# A nanobody against a gp53-like domain from Leptotrichia

The target is a gp53-like domain-containing protein from Leptotrichia: MENLFSFGNGWVKFSFGLIIQWGDSVAQNGNSYVNLPTRFKNRNYQIVTSDTGGGAHRTGAAPVDEGKFEIFGRDSSGELRTTGIRWQAIGF

The starting binder is a nanobody: QVQLVESGGGLVQAGGSLRLSCAASGFTFSIFVEAWYRQAPGKEREWVAAILGLVGLTKYADSVKGRFTISRDNAKNTVYLQMNSLKPEDTAVYYCYVLSYRQYWGQGTQVTVSA

Computed backbone of the complex, before any changes:
């Protein structure tokens, strides 16, 4: 079982195909794209986000393709706002 | 503030052994991976061995399999590289690497293996 896992900055991959990735990014003016540290097999991966700032903005993310996803930040009134976002992505 | 303190390097004759240590402190997140890399003069830094968090799964570069062992003391938050049957080709600066939320590098410790 010599190759049970591989890793790099912001990701770990298991030999059975699961990849966990993570990072910090900024949703400039309320949305931005994030390039993943490594590519998933397809765009069916899941993303969890949180606001890294003190404003507790609503945050979200959506995959675009195997290596890129979009992030969003909104204030309490629903307006897009520049938001620091900590994210984790999991998939194959 | 995160600190990685390497020790255990030195000069040894071929066939000998050394144990490198990397003591980690100041982390506020779990450590996911700990690893050793090395860089010989005129060469690029290369991966040597890794251990996966508290699960303890290990892997090794082909050039060191059977001779080197990576291990971890969770109580001391310290990772070790036991290097046996050392060869002149193992001469390098050895770097401790920690993958937590961010990645961290030690300053390096010199290992010199004389013929």
């Amino acid at each position: 079982m010599e190759n049970l896992f591989s890793f790099g900055n912001g990701w770990v991959k298991f030999s059975f195909g699961l990849i966990i990735q993570w990072g910090d990014s900024v949703a400039q003016n309320g949305n931005s794209y994030v390039n993943l540290p490594t590519r998933f097999k397809n765009r069916n991966y899941q993303i969890v986000t949180s606001d890294t700032g003190g404003g507790a903005h609503r945050t979200g993310a959506a995959p675009v393709d195997e290596g890129k996803f979009e992030i969003f930040g909104r204030d309490s009134s629903g307006e897009l706002r520049t938001t620091g976002i900590r994210w984790q992505a999991i998939g194959f | 503030q995160v600190q990685l303190v390497e020790s255990g390097g030195g000069l040894v004759q071929a066939g000998g052994s050394l144990r490198l240590s990397c003591a980690a402190s100041g982390f506020t997140f779990s450590i996911f991976v700990e690893a050793w890399y090395r860089q010989a003069p005129g060469k690029e830094r290369e991966w040597v061995a890794a251990i996966l968090g508290l699960v303890g799964l290990t892997k090794y570069a082909d050039s060191v399999k059977g001779r080197f062992t990576i291990s971890r003391d969770n109580a001391k938050n310290t990772v070790y590289l036991q290097m046996n049957s050392l060869k002149p080709e193992d001469t390098a600066v050895y770097y401790c690497y920690v993958l937590s939320y961010r990645q961290y590098w030690g300053q390096g410790t010199q290992v010199t293996v004389s013929a």

The site is mostly strand surface, including target F5, F7, W22, D24 and R86, bordered by loop residues such as L4 and N9. The nanobody approaches it with all three CDRs. Numbering is sequential along each chain rather than by an antibody scheme.

All structures and binding outcomes here are predicted, not measured. Each round mutates the template, the best nanobody so far, and is compared with it.

## The CDR3 edge and the F5–F7 patch

Round 1 is Y101R. This CDR3 tyrosine lies against target W22, D24 and R86, hydrogen-bonding to all three and to the G23 backbone. The result is a large predicted loss, with no reliable placement of the nanobody. Arginine probably cannot replace the ring's broad contact, and it brings positive charge near target R86.

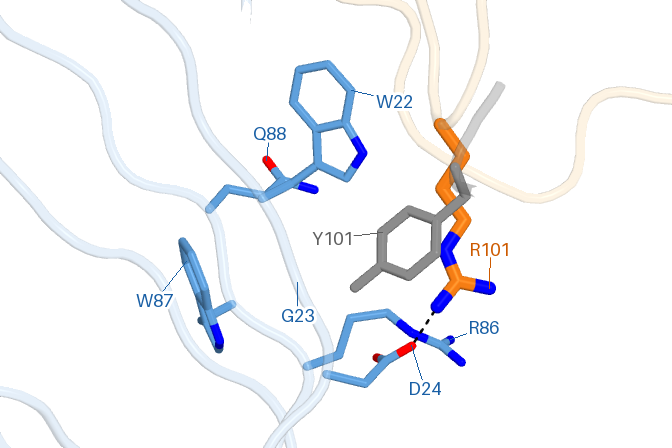
Y101R beside target W22, D24 and R86, with the old side chain gray, the new one orange and target residues blue. Each close-up shows one of several predicted models, with close polar atoms joined by dashes; the text follows the consensus of the predictions, so the two can differ.

Round 2, L52F, enlarges a CDR2 leucine that rests on target F5. The variant is predicted to bind far worse, and its pose is uncertain. Phenylalanine is still hydrophobic, so its size or rigid shape is the likelier problem.

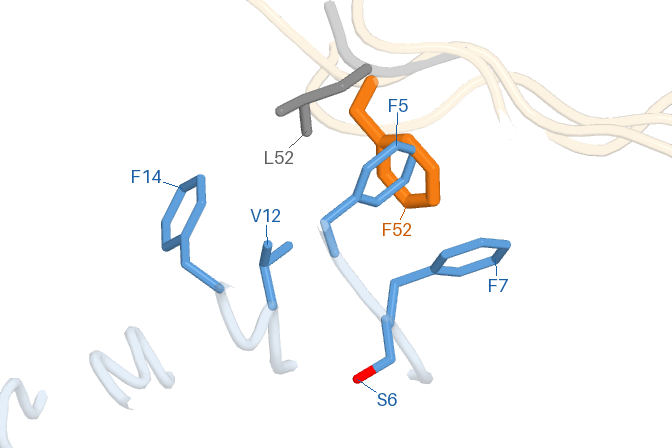
L52F near target F5, V12 and F14, overlaid on the earlier pose.

In round 3, V33L lengthens a CDR1 side chain touching target F5 and F7. The modelled interface deteriorates sharply, leaving no dependable pose. There may be little spare room against those two rings.

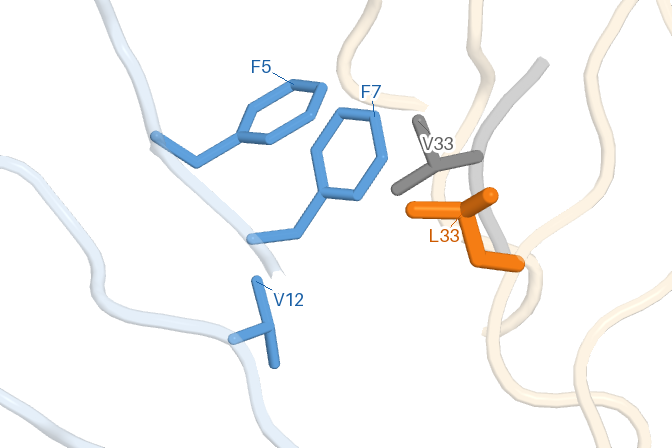
V33L with target F5, F7 and V12.

Round 4 tries T58I, at a CDR2 residue that only grazes target F5. It is computed to be strongly unfavorable, with no convincing docking. So slight a contact does not explain this, though threonine might help shape the loop.

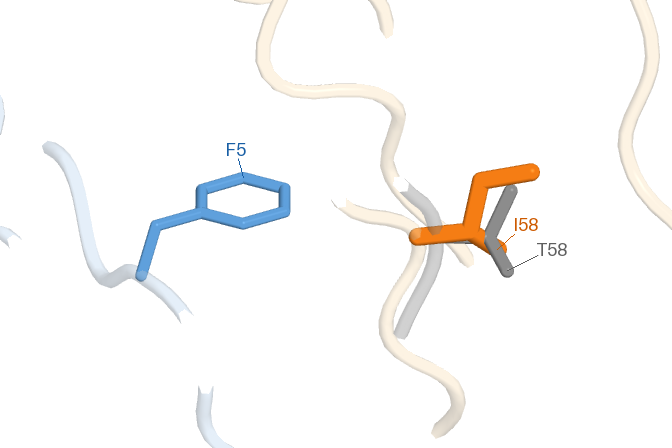
T58I near target F5, overlaid on the earlier pose.

Round 5 combines I51D and Y97R. Binder I51 is marginally in contact with target F5, while Y97 leans on target F7. The pair underperforms in silico and cannot be placed with confidence. Both mutations add charge near an aromatic surface, and either could be responsible.

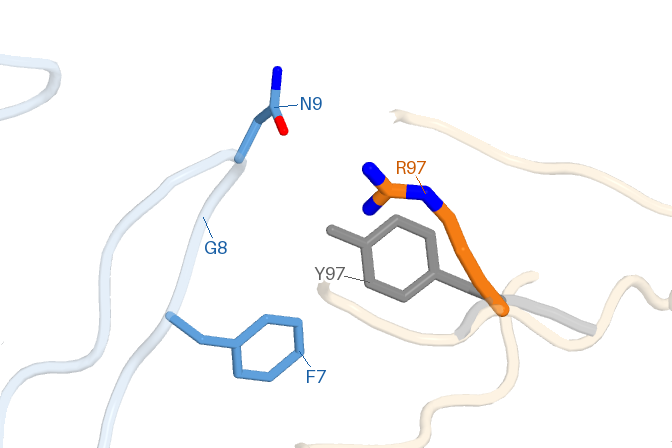
Y97R near target F7, G8 and N9, overlaid on the earlier pose.

Round 6, L52A, trims the leucine on target F5. A large predicted loss follows, and the pose is unresolved. Alanine presumably leaves a gap, so together with round 2 this suggests a limited range of acceptable sizes.

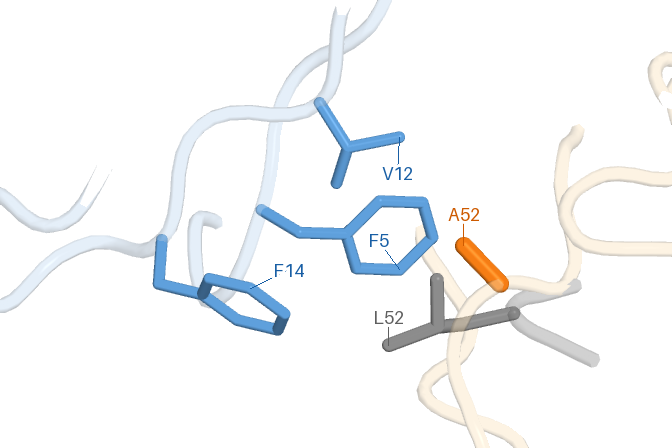
L52A near target F5, V12 and F14, overlaid on the earlier pose.

## W22 and the CDR2 contacts

Round 7 pairs F32Y with R102K. Binder F32 sits against target W22, and R102 forms a salt bridge with target D24 while lying close to the like-charged R86. Predicted binding is essentially unchanged, so the template stays. Y32 keeps the W22 contact and hydrogen-bonds to target Q88, binder S100 gains a backbone hydrogen bond to W22, and K102 has no persistent partner. Either the salt bridge is worth little or the new bonds offset its loss.

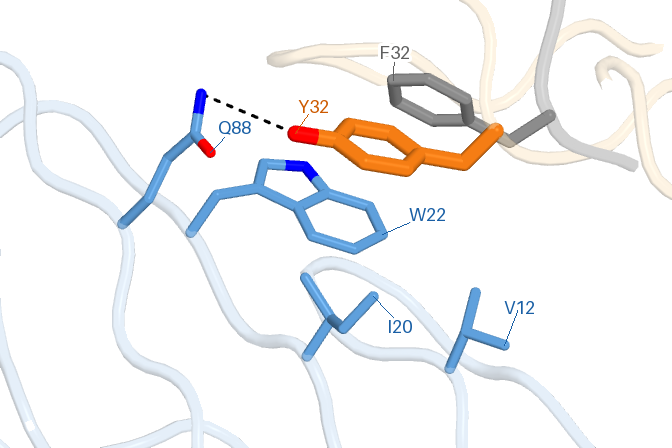
F32Y with target W22 and Q88.

In round 8, L57E replaces a CDR2 leucine covering target L4 and F5. This is computed to be highly unfavorable, and no trustworthy pose emerges. A carboxylate would be costly to bury against two nonpolar side chains.

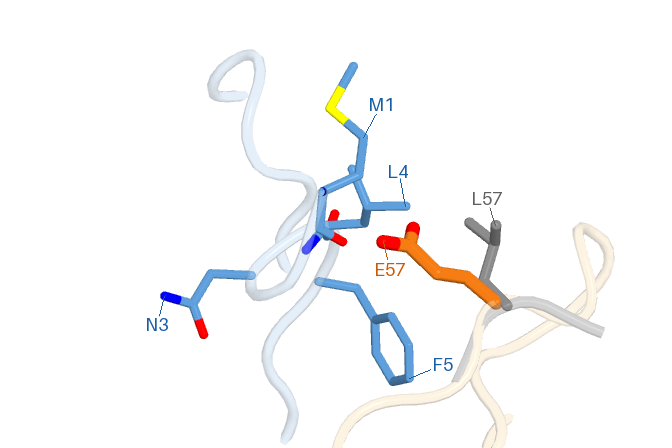
L57E near target L4 and F5, overlaid on the earlier pose.

Round 9 is L52N, again replacing the leucine against target F5. The variant underperforms badly in silico, without a settled binding mode. Asparagine is close to leucine in size, which suggests that this position needs hydrophobicity as well as fit.

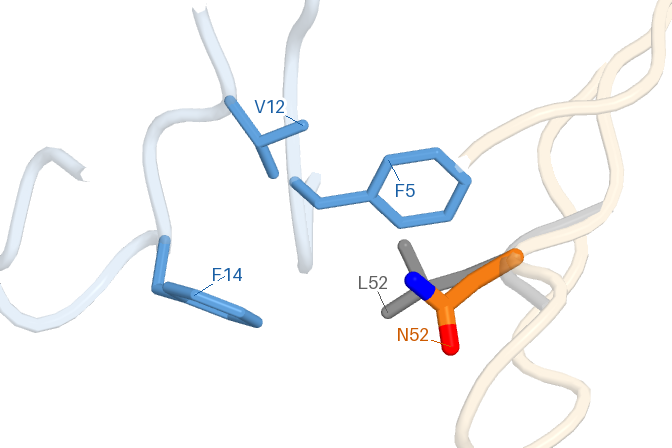
L52N near target F5, V12 and F14, overlaid on the earlier pose.

Round 10 joins V33I to L52A. Both original residues touch target F5, and V33 also reaches target F7. The modelled interface deteriorates severely, with no reliable pose. L52A alone does the same, so we learn little about isoleucine except that it fails to compensate.

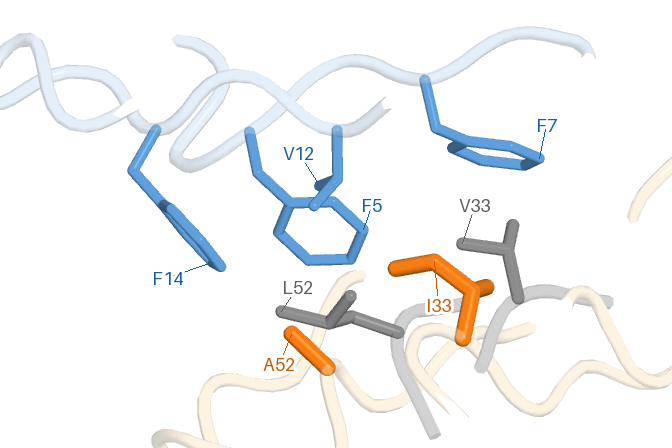
V33I and L52A with target F5, F7, V12 and F14.

## The N9 loop and neighbouring aromatics

Round 11 makes two CDR3 mutations, L99Q and R102G. The leucine contacts target F7 and W22, and the arginine pairs with target D24 near R86. The result is a large predicted gain, and this variant becomes the template.

Q99 stays against target W22 and hydrogen-bonds to the backbone of target G8 and G10, while G102 makes no lasting contact. Binder F29 now reaches target R86, F32 reaches Q88 and V33 reaches W22. Binder A50 leaves target F5, Y97 leaves F7, and Y101 loses its backbone bond to W22. Glutamine plausibly satisfies exposed backbone groups that leucine cannot, while glycine may ease repulsion or let CDR3 settle. Neither mutation is tested alone, so the credit belongs to the pair.

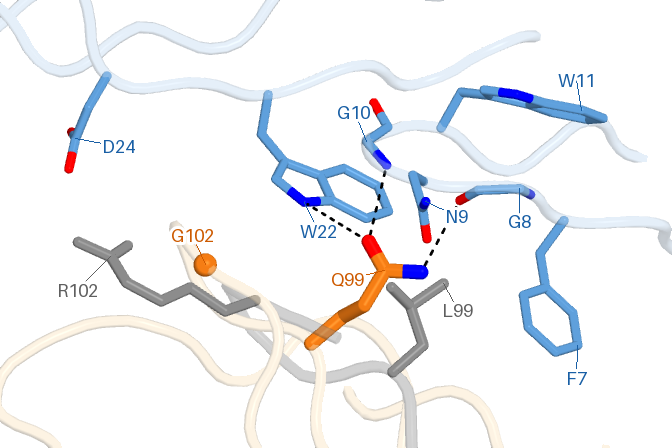
L99Q and R102G with target F7, G8, G10, W22 and D24.

Round 12 combines F29L and L52V. In the new template, F29 rests on target R86, and L52 touches target F5, V12 and F14. The variant is predicted to bind worse. L29 has no stable contact, and V52 keeps F5 and F14 but loses V12. Binder A50 regains target F5, but F32 loses Q88, and both V33 and S100 lose their links to W22. The smaller side chains seem to loosen the fit, though this round cannot apportion the cost.

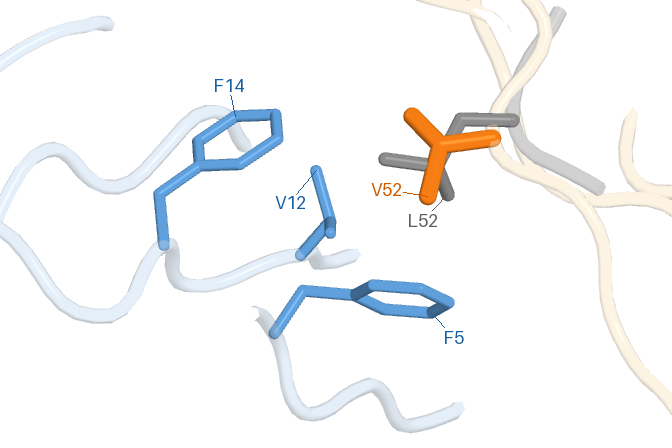
L52V with target F5, V12 and F14.

Round 13 brings together F32Y and A50I. Binder F32 contacts target W22 and Q88, and A50 touches target F7. The combination is computed to be very unfavorable. Y32 keeps both contacts and adds a hydrogen bond to Q88, and I50 reaches both F5 and F7, but binder V33 loses F7. Crowding by isoleucine is a reasonable suspicion, since F32Y appears in the neutral round 7, but that involved another template and partner mutation.

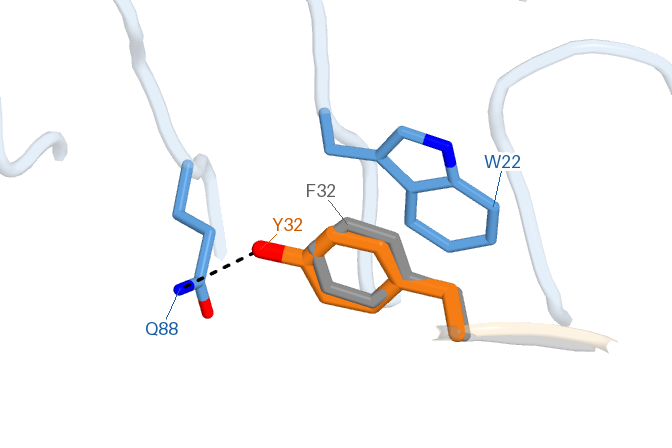
F32Y with target W22 and Q88.

Round 14 is Y97H, replacing a tyrosine that now hydrogen-bonds to target N9. It outperforms the template in silico and is carried forward. H97 only brushes N9, while binder Y101 gains contact with target W87 and loses contact with D24. The smaller ring may let CDR3 shift favorably, but the histidine's own contacts do not explain the gain.

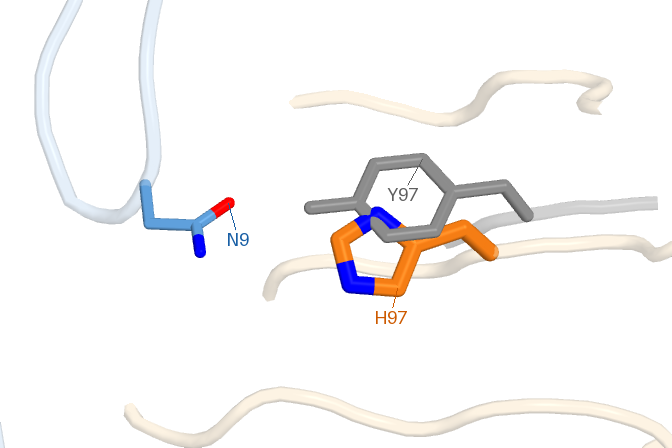
Y97H beside target N9.

## The flanks at L4, Q88 and R86

In round 15, L57T shortens the leucine spanning target L4, F5 and F14. The predicted loss is large, and the nanobody has no well-defined pose. As with glutamate, the likely cause is losing the nonpolar cover over this patch.

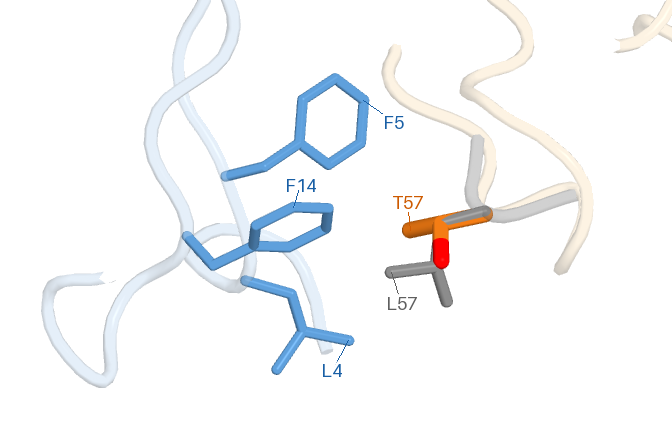
L57T near target L4, F5 and F14, overlaid on the earlier pose.

Round 16, F32E, replaces the ring lying against target W22 and Q88. The modelled interface deteriorates greatly. E32 finds no steady partner. Binder I31 picks up target W22 and Y101 regains D24, but V33 loses W22, Q99 loses a hydrogen bond to it, and Y101 loses W87. The ring at 32 probably helps hold this whole cluster in place.

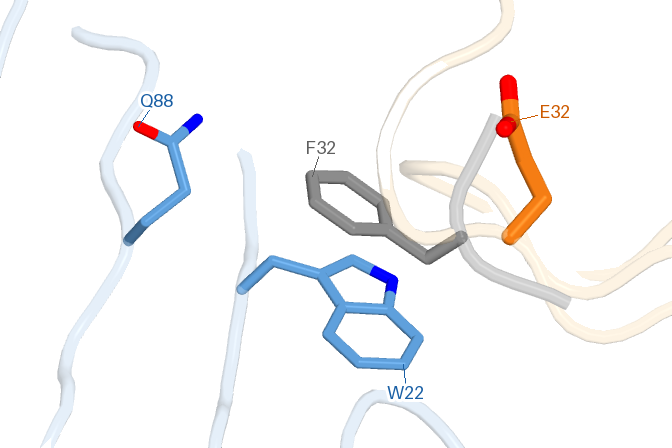
F32E with target W22 and Q88.

Round 17 tests F29L alone, removing the ring against target R86. The variant is predicted to bind worse. L29 makes no consistent contact, binder F32 loses target Q88, S100 loses its backbone bond to W22, and Y101 loses W87. A cation–π interaction with the arginine, which leucine cannot offer, may steady this flank. F29L could therefore account for much of the loss in round 12.

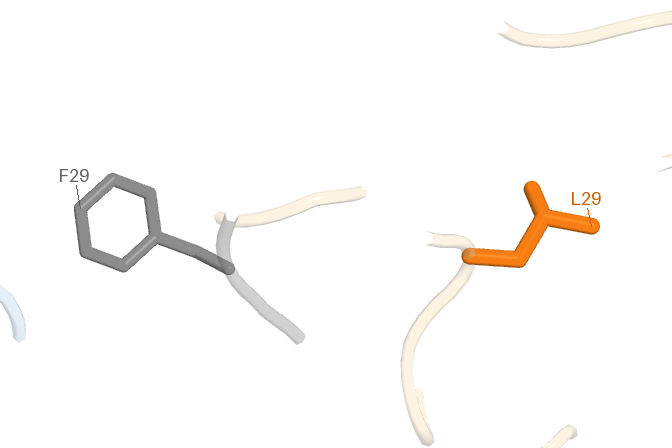
F29L, with the earlier binder overlaid on the new pose and no target residue close enough to draw.

## What the target wants

The best design is the round 14 variant, carrying Y97H, L99Q and R102G: QVQLVESGGGLVQAGGSLRLSCAASGFTFSIFVEAWYRQAPGKEREWVAAILGLVGLTKYADSVKGRFTISRDNAKNTVYLQMNSLKPEDTAVYYCHVQSYGQYWGQGTQVTVSA

It is predicted to bind far better than the starting nanobody, with a confidently modelled interface.

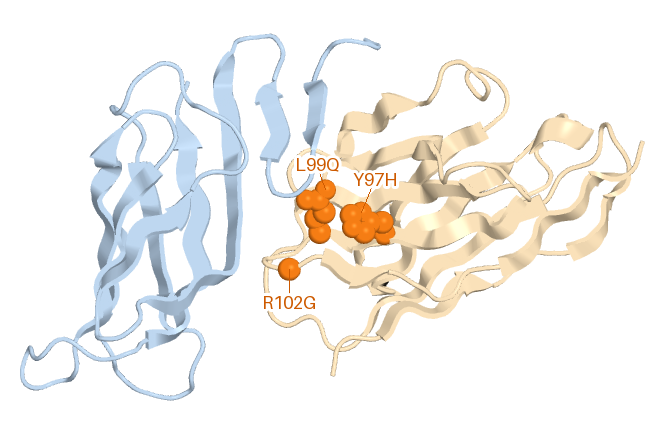
The final complex, with the target pale blue, the binder pale orange and side chains that differ from the start as orange spheres.

The predictions favor closely fitted nonpolar cover over target L4, F5, F7, V12 and F14. That means leucines at binder 52 and 57, with valine at 33 and probably alanine at 50. Binder W47 also touches target F7, and K59 hydrogen-bonds to the F5 backbone, though neither is varied here.

Across target W22, R86, W87 and Q88, they favor aromatic rings at binder 29, 32 and 101. By the target's G8–G10 loop they favor polar residues: glutamine at 99 to bond with the backbone, tested only together with glycine at 102, and histidine at 97. The salt bridge to target D24 appears dispensable.

The predictions argue against charged replacements at binder 32, 57 and 101, polar ones at 52 and 57, extra bulk at 33 and 52, alanine at 52, leucine at 29 and isoleucine at 58. Added contacts alone do not ensure a predicted gain, and the fit of neighbouring residues seems to matter as much.